Shaping a minibinder against L-dopachrome isomerase

A proline set within a helix is the most distinctive residue of this site on L-dopachrome isomerase, an enzyme from a protostome animal. Around it lie small hydrophobic side chains on two helices, bordered by lysines and by a loop carrying aspartates. The binder was a 68-residue miniprotein. All the structures and binding effects described here are computed predictions, unmeasured and possibly mistaken.

The target sequence: MPHFRLETNVSKSKVTPEILKKISAAVAKTLGKPESYVVVTIVPDQLMHWDGDDKPCGTATLMSIGSLGVEQNKKHAAVLYPLLKKELGIPDDRLYITFSDQSSSNVGYSGTTFQTILG

The starting binder: LTLDEAYELFIKNFESEEFLDELAEALKRTASPEDVAEFEEFLRDHKRYYFNPEEHAAEVRREHFGIN

Structure prediction before any mutation:
């Protein structure tokens, strides 16, 4: 049920399955959820504008059913920003990460909702 | 211990500052100075963000927003 989605102007040639795997593991660990539930999407080659130039930048969303909050999100950011800078070259001051906490009723899976699955 | 293995161990243990310190020391014994420098810079950012978030936030306020 967690989904990490990044849109960036970084070239697709710099995005590898190994990078997605690393992000998936980090997301699972920081959220305290099984990695088998994590989906990672990177959308490269985007036409983006940040402060009048085309240097590496991005916008991301970390969606989860729970495991998000004021103190928890600080820890998630502390893990994700260095990793994304190391792997994709995105400076930490040119990346917004939105933390999207969803009710279990708002996430569908396998023809139903997580509210119905989890109660 | 390789640089790649150090990053893999980081992902599994990023909440333990003591483990991360030991990991960096272990890398010094087995990896090139360039790889060690890269990993130490990575860890410096993570440690500041994860273990000292209020001090880091104060620096961002001053440096990027001009607020004391």
């Amino acid at each position: 049920m967690p989904h990490f989605r990044l849109e960036t102007n970084v070239s697709k040639s710099k995005v590898t399955p190994e990078i997605l795997k690393k992000i998936s593991a980090a997301v699972a660990k920081t959220l305290g959820k099984p990695e088998s539930y994590v989906v990672v999407t990177i959308v490269p080659d985007q036409l983006m504008h940040w402060d009048g130039d085309d240097k590496p930048c991005g916008t991301a969303t970390l969606m989860s059913i729970g495991s998000l909050g004021v103190e928890q999100n600080k820890k998630h950011a502390a893990v994700l920003y260095p990793l994304l800078k190391k792997e994709l070259g995105i400076p930490d001051d040119r990346l917004y990460i939105t933390f999207s906490d969803q009710s279990s009723s708002n996430v569908g899976y396998s023809g139903t909702t997580f509210q119905t699955i989890l109660g | 211990l390789t640089l790649d293995e150090a990053y893999e161990l980081f992902i599994k243990n990023f909440e333990s500052e003591e483990f991360l310190d030991e990991l960096a020391e272990a890398l010094k014994r087995t990896a090139s100075p360039e790889d060690v420098a890269e990993f130490e810079e990575f860890l410096r950012d993570h440690k500041r963000y994860y273990f000292n978030p209020e001090e880091h936030a104060a620096e961002v306020r001053r440096e990027h927003f001009g607020i004391n």

That proline is the target's Pro82. In the starting model, the binder's third helix lay along it and the nearby Ala78 and Val79, while the binder's first helix and following loop covered the target from Lys22 to Thr30. Every swap below is in the binder, and each mutant was made from and compared with the working design, meaning the best one up to that point.

Y7K/I11H/E15I/Y50F ranked far worse than the start, which remained the working design. The binder's Tyr7 had rested against target Lys86, Ile11 against Lys22, Ala25 and Ala26, and Tyr50 against Lys75, Ala78 and Val79, while Glu15 had formed a salt bridge with target Lys29. The mutant could not be placed reliably on the target, so its contacts are unknown. Putting a lysine beside a lysine and removing a charge pair are both plausible costs, but no single swap can be blamed.

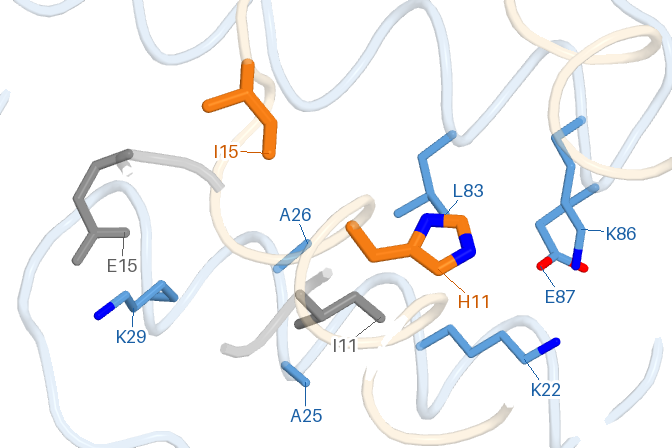
I11H and E15I, laid onto the earlier pose near target Lys22, Ala25, Ala26 and Lys29, with old side chains gray, new ones orange and target residues blue. These views use one predicted model apiece and draw its polar contacts as dashes; only those that persist from model to model count as bonds in the text.

F10W ranked better and became the working design. Phe10, in the binder's first helix, had made no lasting contact with the target, whereas tryptophan reached the target's Val79 and Leu83. The larger ring probably covered hydrophobic surface that had been just out of reach. This apparently outweighed the loss of the contact between binder Ile11 and target Ala26.

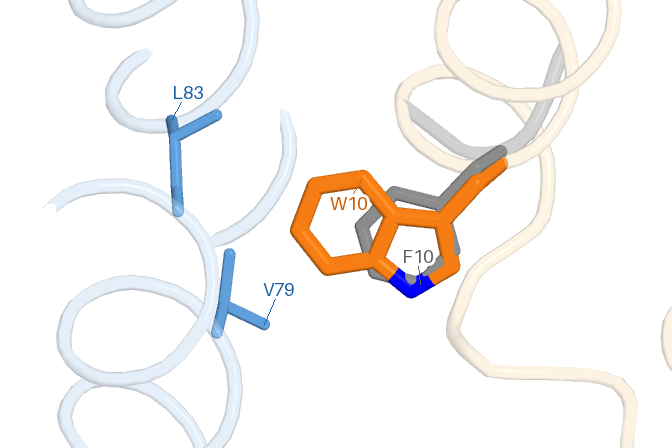
F10W with target Val79 and Leu83.

Y50W left the ranking about level, so tyrosine stayed. At this position in the third helix, both rings lay against the target's Lys75, Ala78 and Val79. The extra bulk found no new partner, which may be why it brought no benefit.

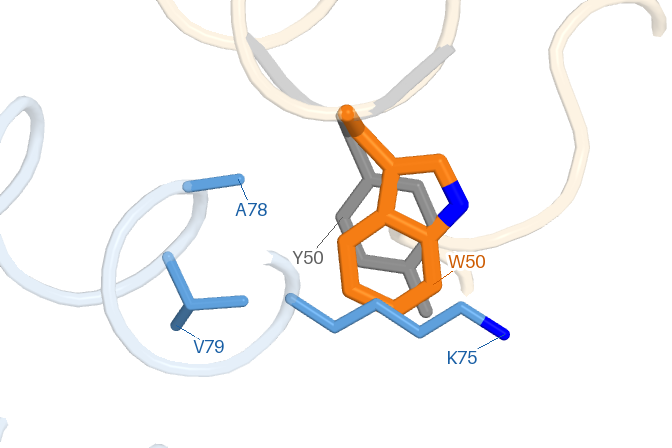
Y50W with target Lys75, Ala78 and Val79.

With E8W the design ranked better, and the swap was kept. Glu8, in the first helix, had no stable partner on the target. Tryptophan settled against the target's Lys21, Lys22 and Ala25 and hydrogen-bonded to Glu18. Lysine has a long hydrocarbon stem beneath its charge, so a broad ring can lie on it, while the indole NH can donate a hydrogen bond to a carboxylate. That combination likely suited this patch. Nearby, binder Ile11 regained target Ala26, and binder Asp4 formed a salt bridge with Lys22, although it also came close to the like charge of Glu18.

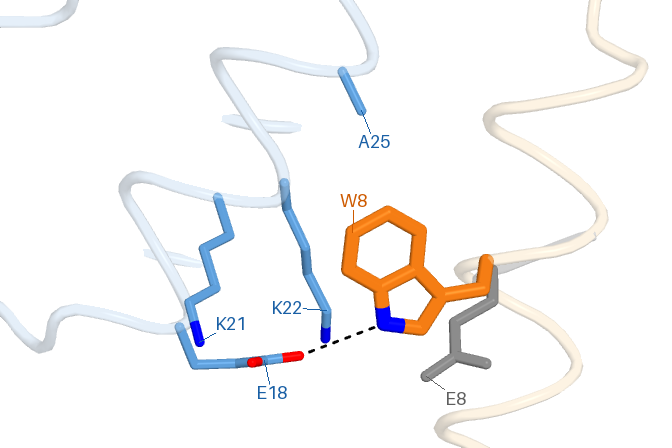
E8W with target Glu18, Lys21, Lys22 and Ala25.

K12E ranked about the same and was not adopted. Lysine and glutamate at this first-helix position both made a backbone hydrogen bond with the target's Lys29. A bond made through the backbone need not depend on the side chain, which would explain why even reversing the charge mattered so little.

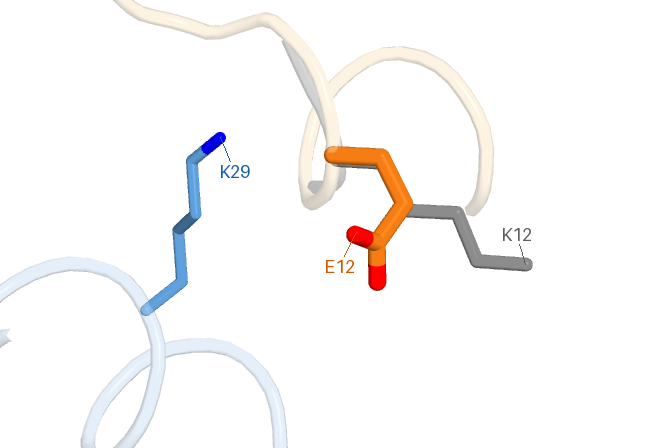
K12E with target Lys29.

F14G, by contrast, ranked far worse and was dropped. From the loop after the first helix, Phe14 had packed against the target's Lys29, Thr30 and Val79, spanning both helices of the site. Glycine kept no steady hold on any of them. Removing the ring presumably left a gap in the interface, and glycine may also have loosened the loop.

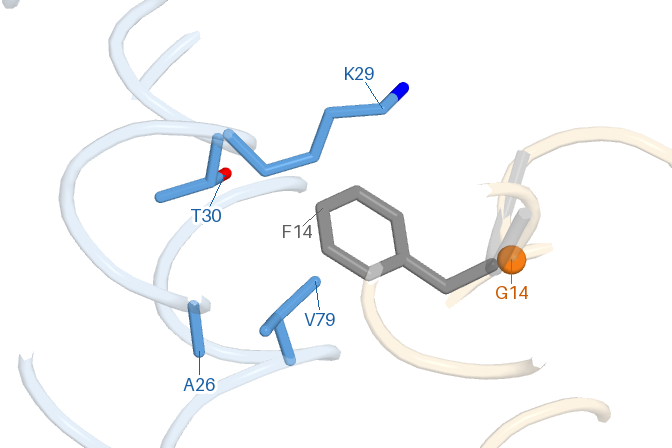
F14G with target Ala26, Lys29, Thr30 and Val79.

The combination H46F/P53A/E63R/H64K ranked better, and all four swaps entered the working design. In the third helix, His46 had hydrogen-bonded to the backbone of target Ala78; phenylalanine instead packed on Ala78, Val79 and Pro82, a nonpolar surface suited to a nonpolar ring. In the fourth helix, Lys64 kept the histidine's contact with target Asp93 and added a salt bridge to it. Positions 53 and 63 had no consistent target contact before or after. The new packing and the charge pair are both reasonable sources of the gain, but the swaps came together and the credit cannot be assigned.

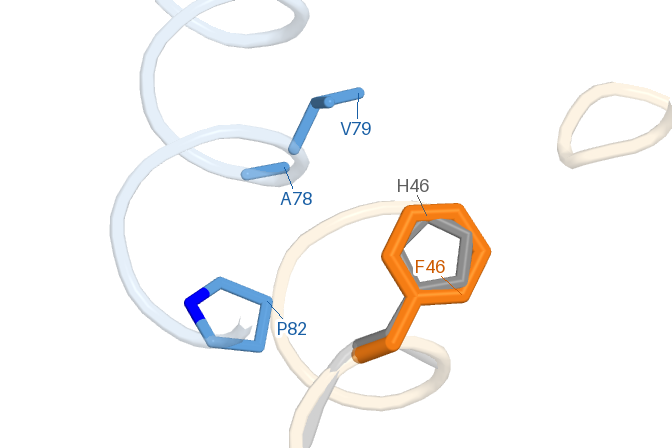
H46F with target Ala78, Val79 and Pro82.

E15N ranked worse, and the glutamate was retained. This binder loop residue had formed a salt bridge with the target's Lys29, which the shorter, neutral asparagine only grazed. Losing the charge pair is the likely cost.

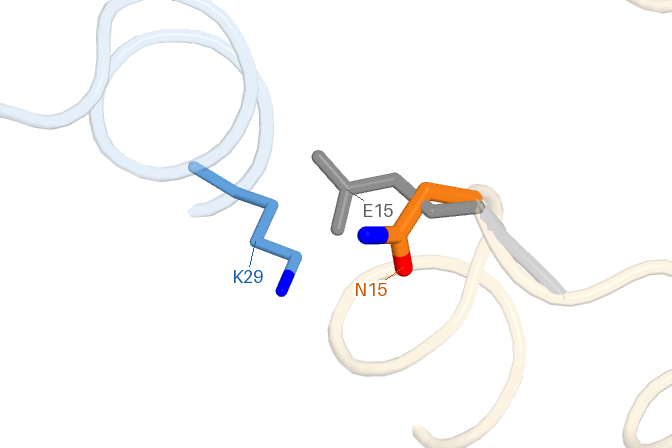
E15N with target Lys29.

The ranking was far worse for F46L, so Phe46 stayed. Where the ring had covered the target's Ala78, Val79 and Pro82, leucine lost Val79 and scarcely reached the others. Hydrophobicity alone was apparently not enough, and the position seemed to depend on the length and flat shape of the ring.

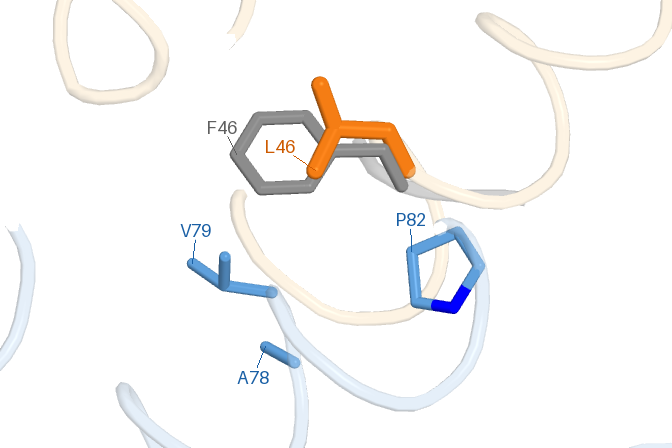
F46L with target Ala78, Val79 and Pro82.

D4P/K12R/F46W/Y49F ranked far worse and was set aside. Pro4 gave up the aspartate's salt bridge with target Lys22, along with its unfavorable closeness to Glu18. Arg12 made a backbone hydrogen bond with target Lys29, which Lys12 by then only brushed. Trp46 lost the target's Val79 and made only slight contact with Ala78 and Pro82. In the same helix, Phe49 preserved the tyrosine's packing on target Ala78, Tyr81, Pro82 and Asp92, but had no hydroxyl to bond with Asp92. This mutant alone could not show which loss mattered most.

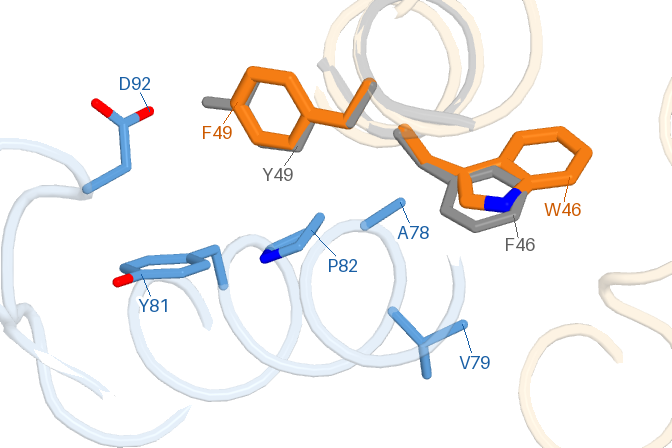
Y49F and F46W with target Ala78, Val79, Tyr81, Pro82 and Asp92.

D4T/Y7F/F46Y/Y49R also ranked far worse, leaving the working design unchanged. Thr4 no longer engaged the target, while Phe7 lay on target Lys86 as tyrosine had. Tyr46 held the target's Ala78 and Val79 but lost Pro82. Arg49 replaced the hydrogen bond to target Asp92 with a salt bridge, yet it stopped packing on Tyr81 and Asp92 and brought positive charge close to Lys85. The binder's Asp45 also lost its salt bridge with that lysine. A new charge pair evidently did not make up for the combined changes.

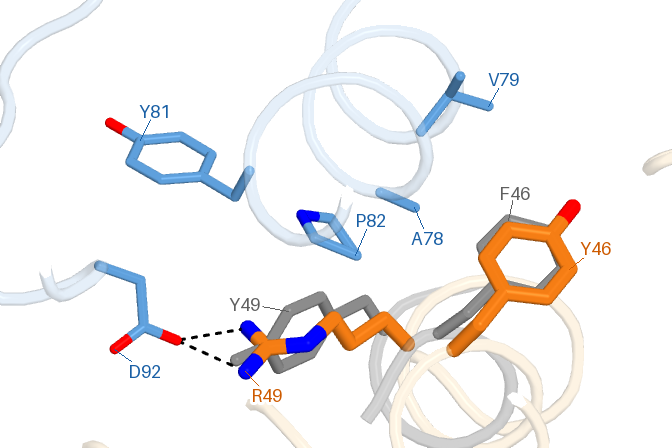
Y49R and F46Y with target Ala78, Val79, Tyr81, Pro82 and Asp92.

The single swap F42Q ranked far worse and was discarded. Phe42, in the third helix, had packed on the target's Pro82 and Lys86. Glutamine kept Lys86 but exchanged the packing on Pro82 for a hydrogen bond to its backbone. Elsewhere, binder Trp10 gained contact with Pro82, and binder Glu38 formed a salt bridge with Lys86. These additions make the size of the drop hard to read from the contacts. One inference is that an aromatic face against the proline was worth more than the polar bonds gained.

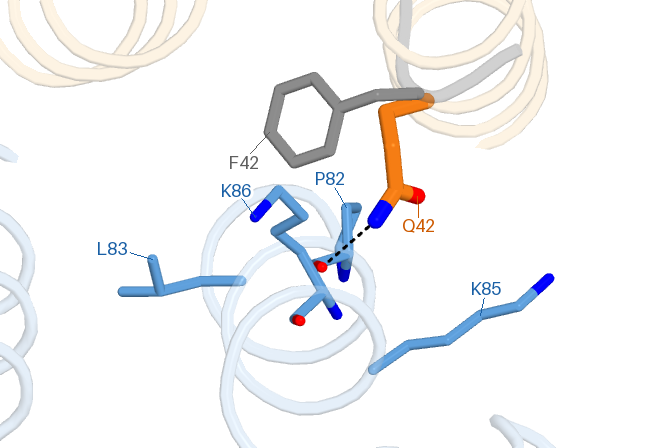
F42Q with target Pro82, Leu83, Lys85 and Lys86.

On its own, F46W ranked far worse, and phenylalanine again stayed. Tryptophan lost the target's Val79 and was left at the fringe of Ala78 and Pro82. This swap could therefore have sufficed to sink the earlier mutant that contained it. Since the smaller leucine and the larger tryptophan lost the same packing, the space probably required a close match in shape.

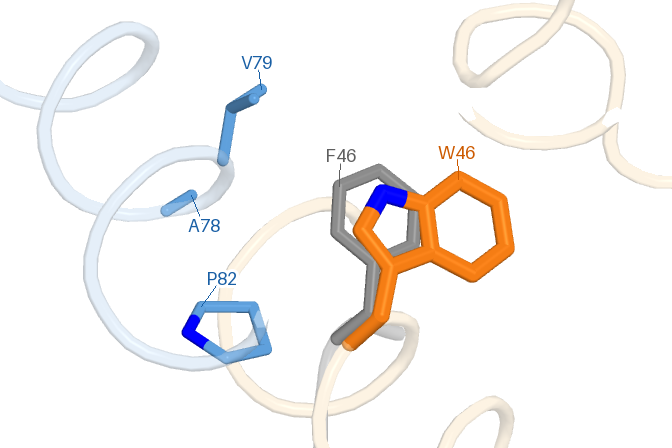
F46W with target Ala78, Val79 and Pro82.

N68Q made no real difference to the ranking and was not carried forward. Neither amide at the binder's C-terminus had a regular partner on the target, so lengthening the side chain had little to affect.

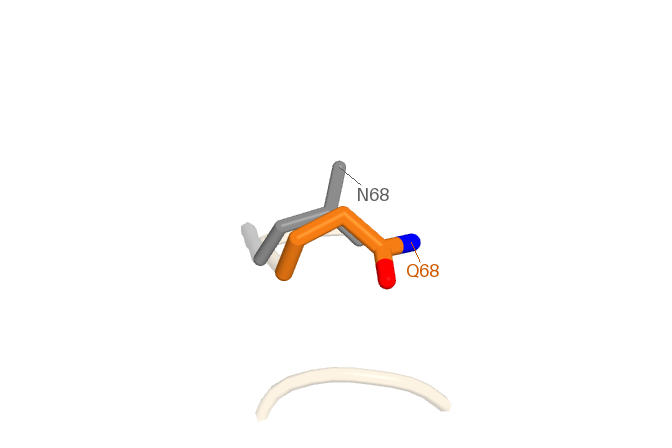
N68Q, with no target residue near enough to be drawn.

W8F/F42Y/D45F/Y49T ranked far worse and was passed over. Phe8 lost the tryptophan's packing and its bond to target Glu18, and the contacts of binder Asp4 with Lys22 and Ile11 with Ala26 disappeared too. Tyr42 kept the target's Pro82 and Lys86 and added Leu83. Phe45 traded the salt bridge with target Lys85 for packing on Tyr81, Pro82 and Asp92, surface that position 49 vacated, as Thr49 reached only Ala78. The new packing seemingly could not offset the losses, though the swaps cannot be judged separately.

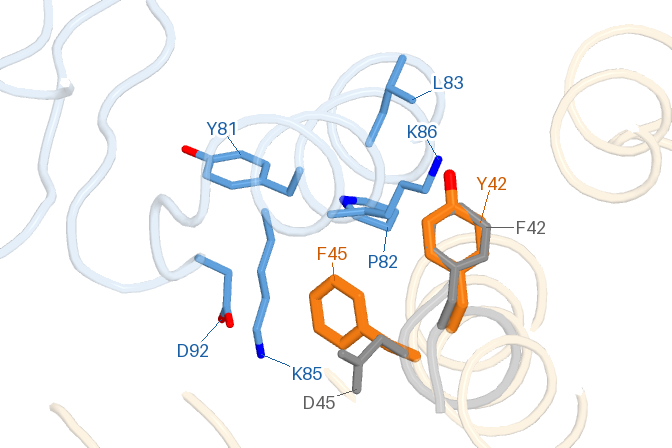
F42Y and D45F with target Tyr81, Pro82, Leu83, Lys85, Lys86 and Asp92.

E15S ranked worse, so Glu15 remained. The salt bridge with target Lys29 vanished, and serine found nothing in its place. Together with the asparagine result, this suggests that a short polar group could not substitute for glutamate's charge and reach.

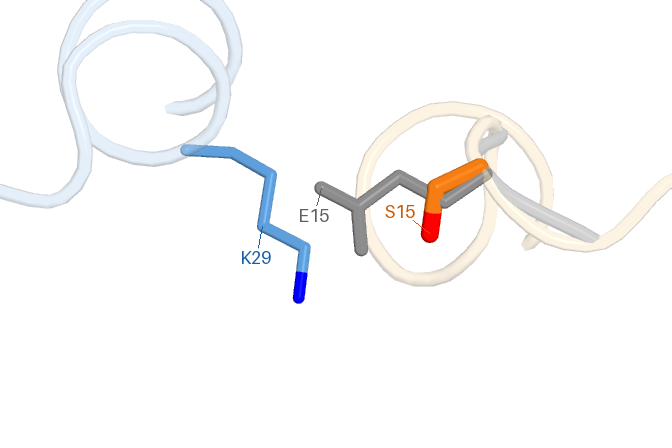
E15S with target Lys29.

For I11R/Y49W/Y50D/K64R the ranking was far worse, and none of the swaps was kept. No dependable binding arrangement emerged, so only the old contacts are known. Binder Ile11 had sat on target Lys22, Ala25 and Ala26, and Tyr50 on Lys75, Ala78 and Val79. Tyr49 had packed around target Pro82 and bonded to Asp92, and Lys64 had paired with Asp93. Placing charges at 11 and 50, over largely nonpolar surface, is a plausible cause, but was not tested separately.

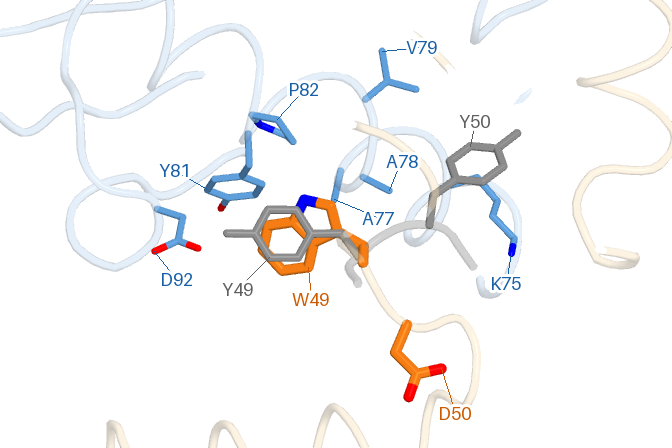
Y49W and Y50D with target Lys75, Ala78, Val79, Tyr81, Pro82 and Asp92.

The best design overall carried E8W/F10W/H46F/P53A/E63R/H64K. It ranked far better than the start, and its interface was predicted with confidence.

Its sequence: LTLDEAYWLWIKNFESEEFLDELAEALKRTASPEDVAEFEEFLRDFKRYYFNAEEHAAEVRRRKFGIN

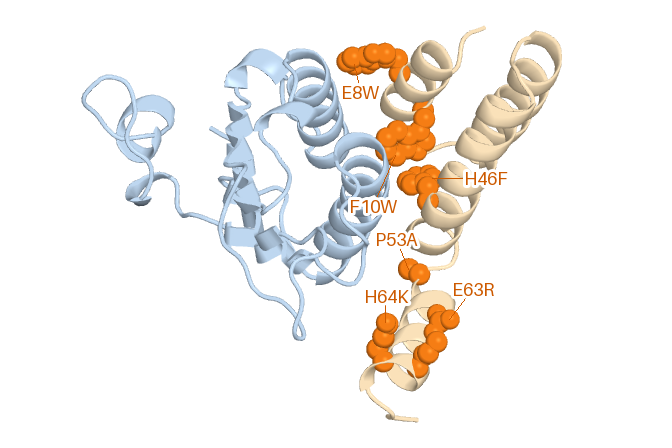
The final complex, with the target pale blue, the binder pale orange and the side chains that differ from the start as orange spheres.

For this target, the predictions favor well-fitted aromatic rings over the patch formed by its Ala78, Val79, Pro82 and Leu83. The clearest evidence supports phenylalanine at binder positions 14, 42 and 46, tryptophan at 10, and another tryptophan at 8, lying on the target's lysine stems and bonding to Glu18. Position 50 accepted either tyrosine or tryptophan. Tyr7, Ile11 and Tyr49 completed the modelled packing, though they were never changed alone.

At the rim, the predictions favor glutamate at binder position 15, opposite target Lys29. The binder's Asp4, Asp45 and Lys64 paired with target Lys22, Lys85 and Asp93, but their separate value is less certain. The swaps tried alone at 12 and 68 made little difference. The changes expected to weaken binding are removing the ring at 14, replacing it with a polar amide at 42, putting a smaller or bulkier side chain at 46, and trading the charge at 15 for a short neutral group.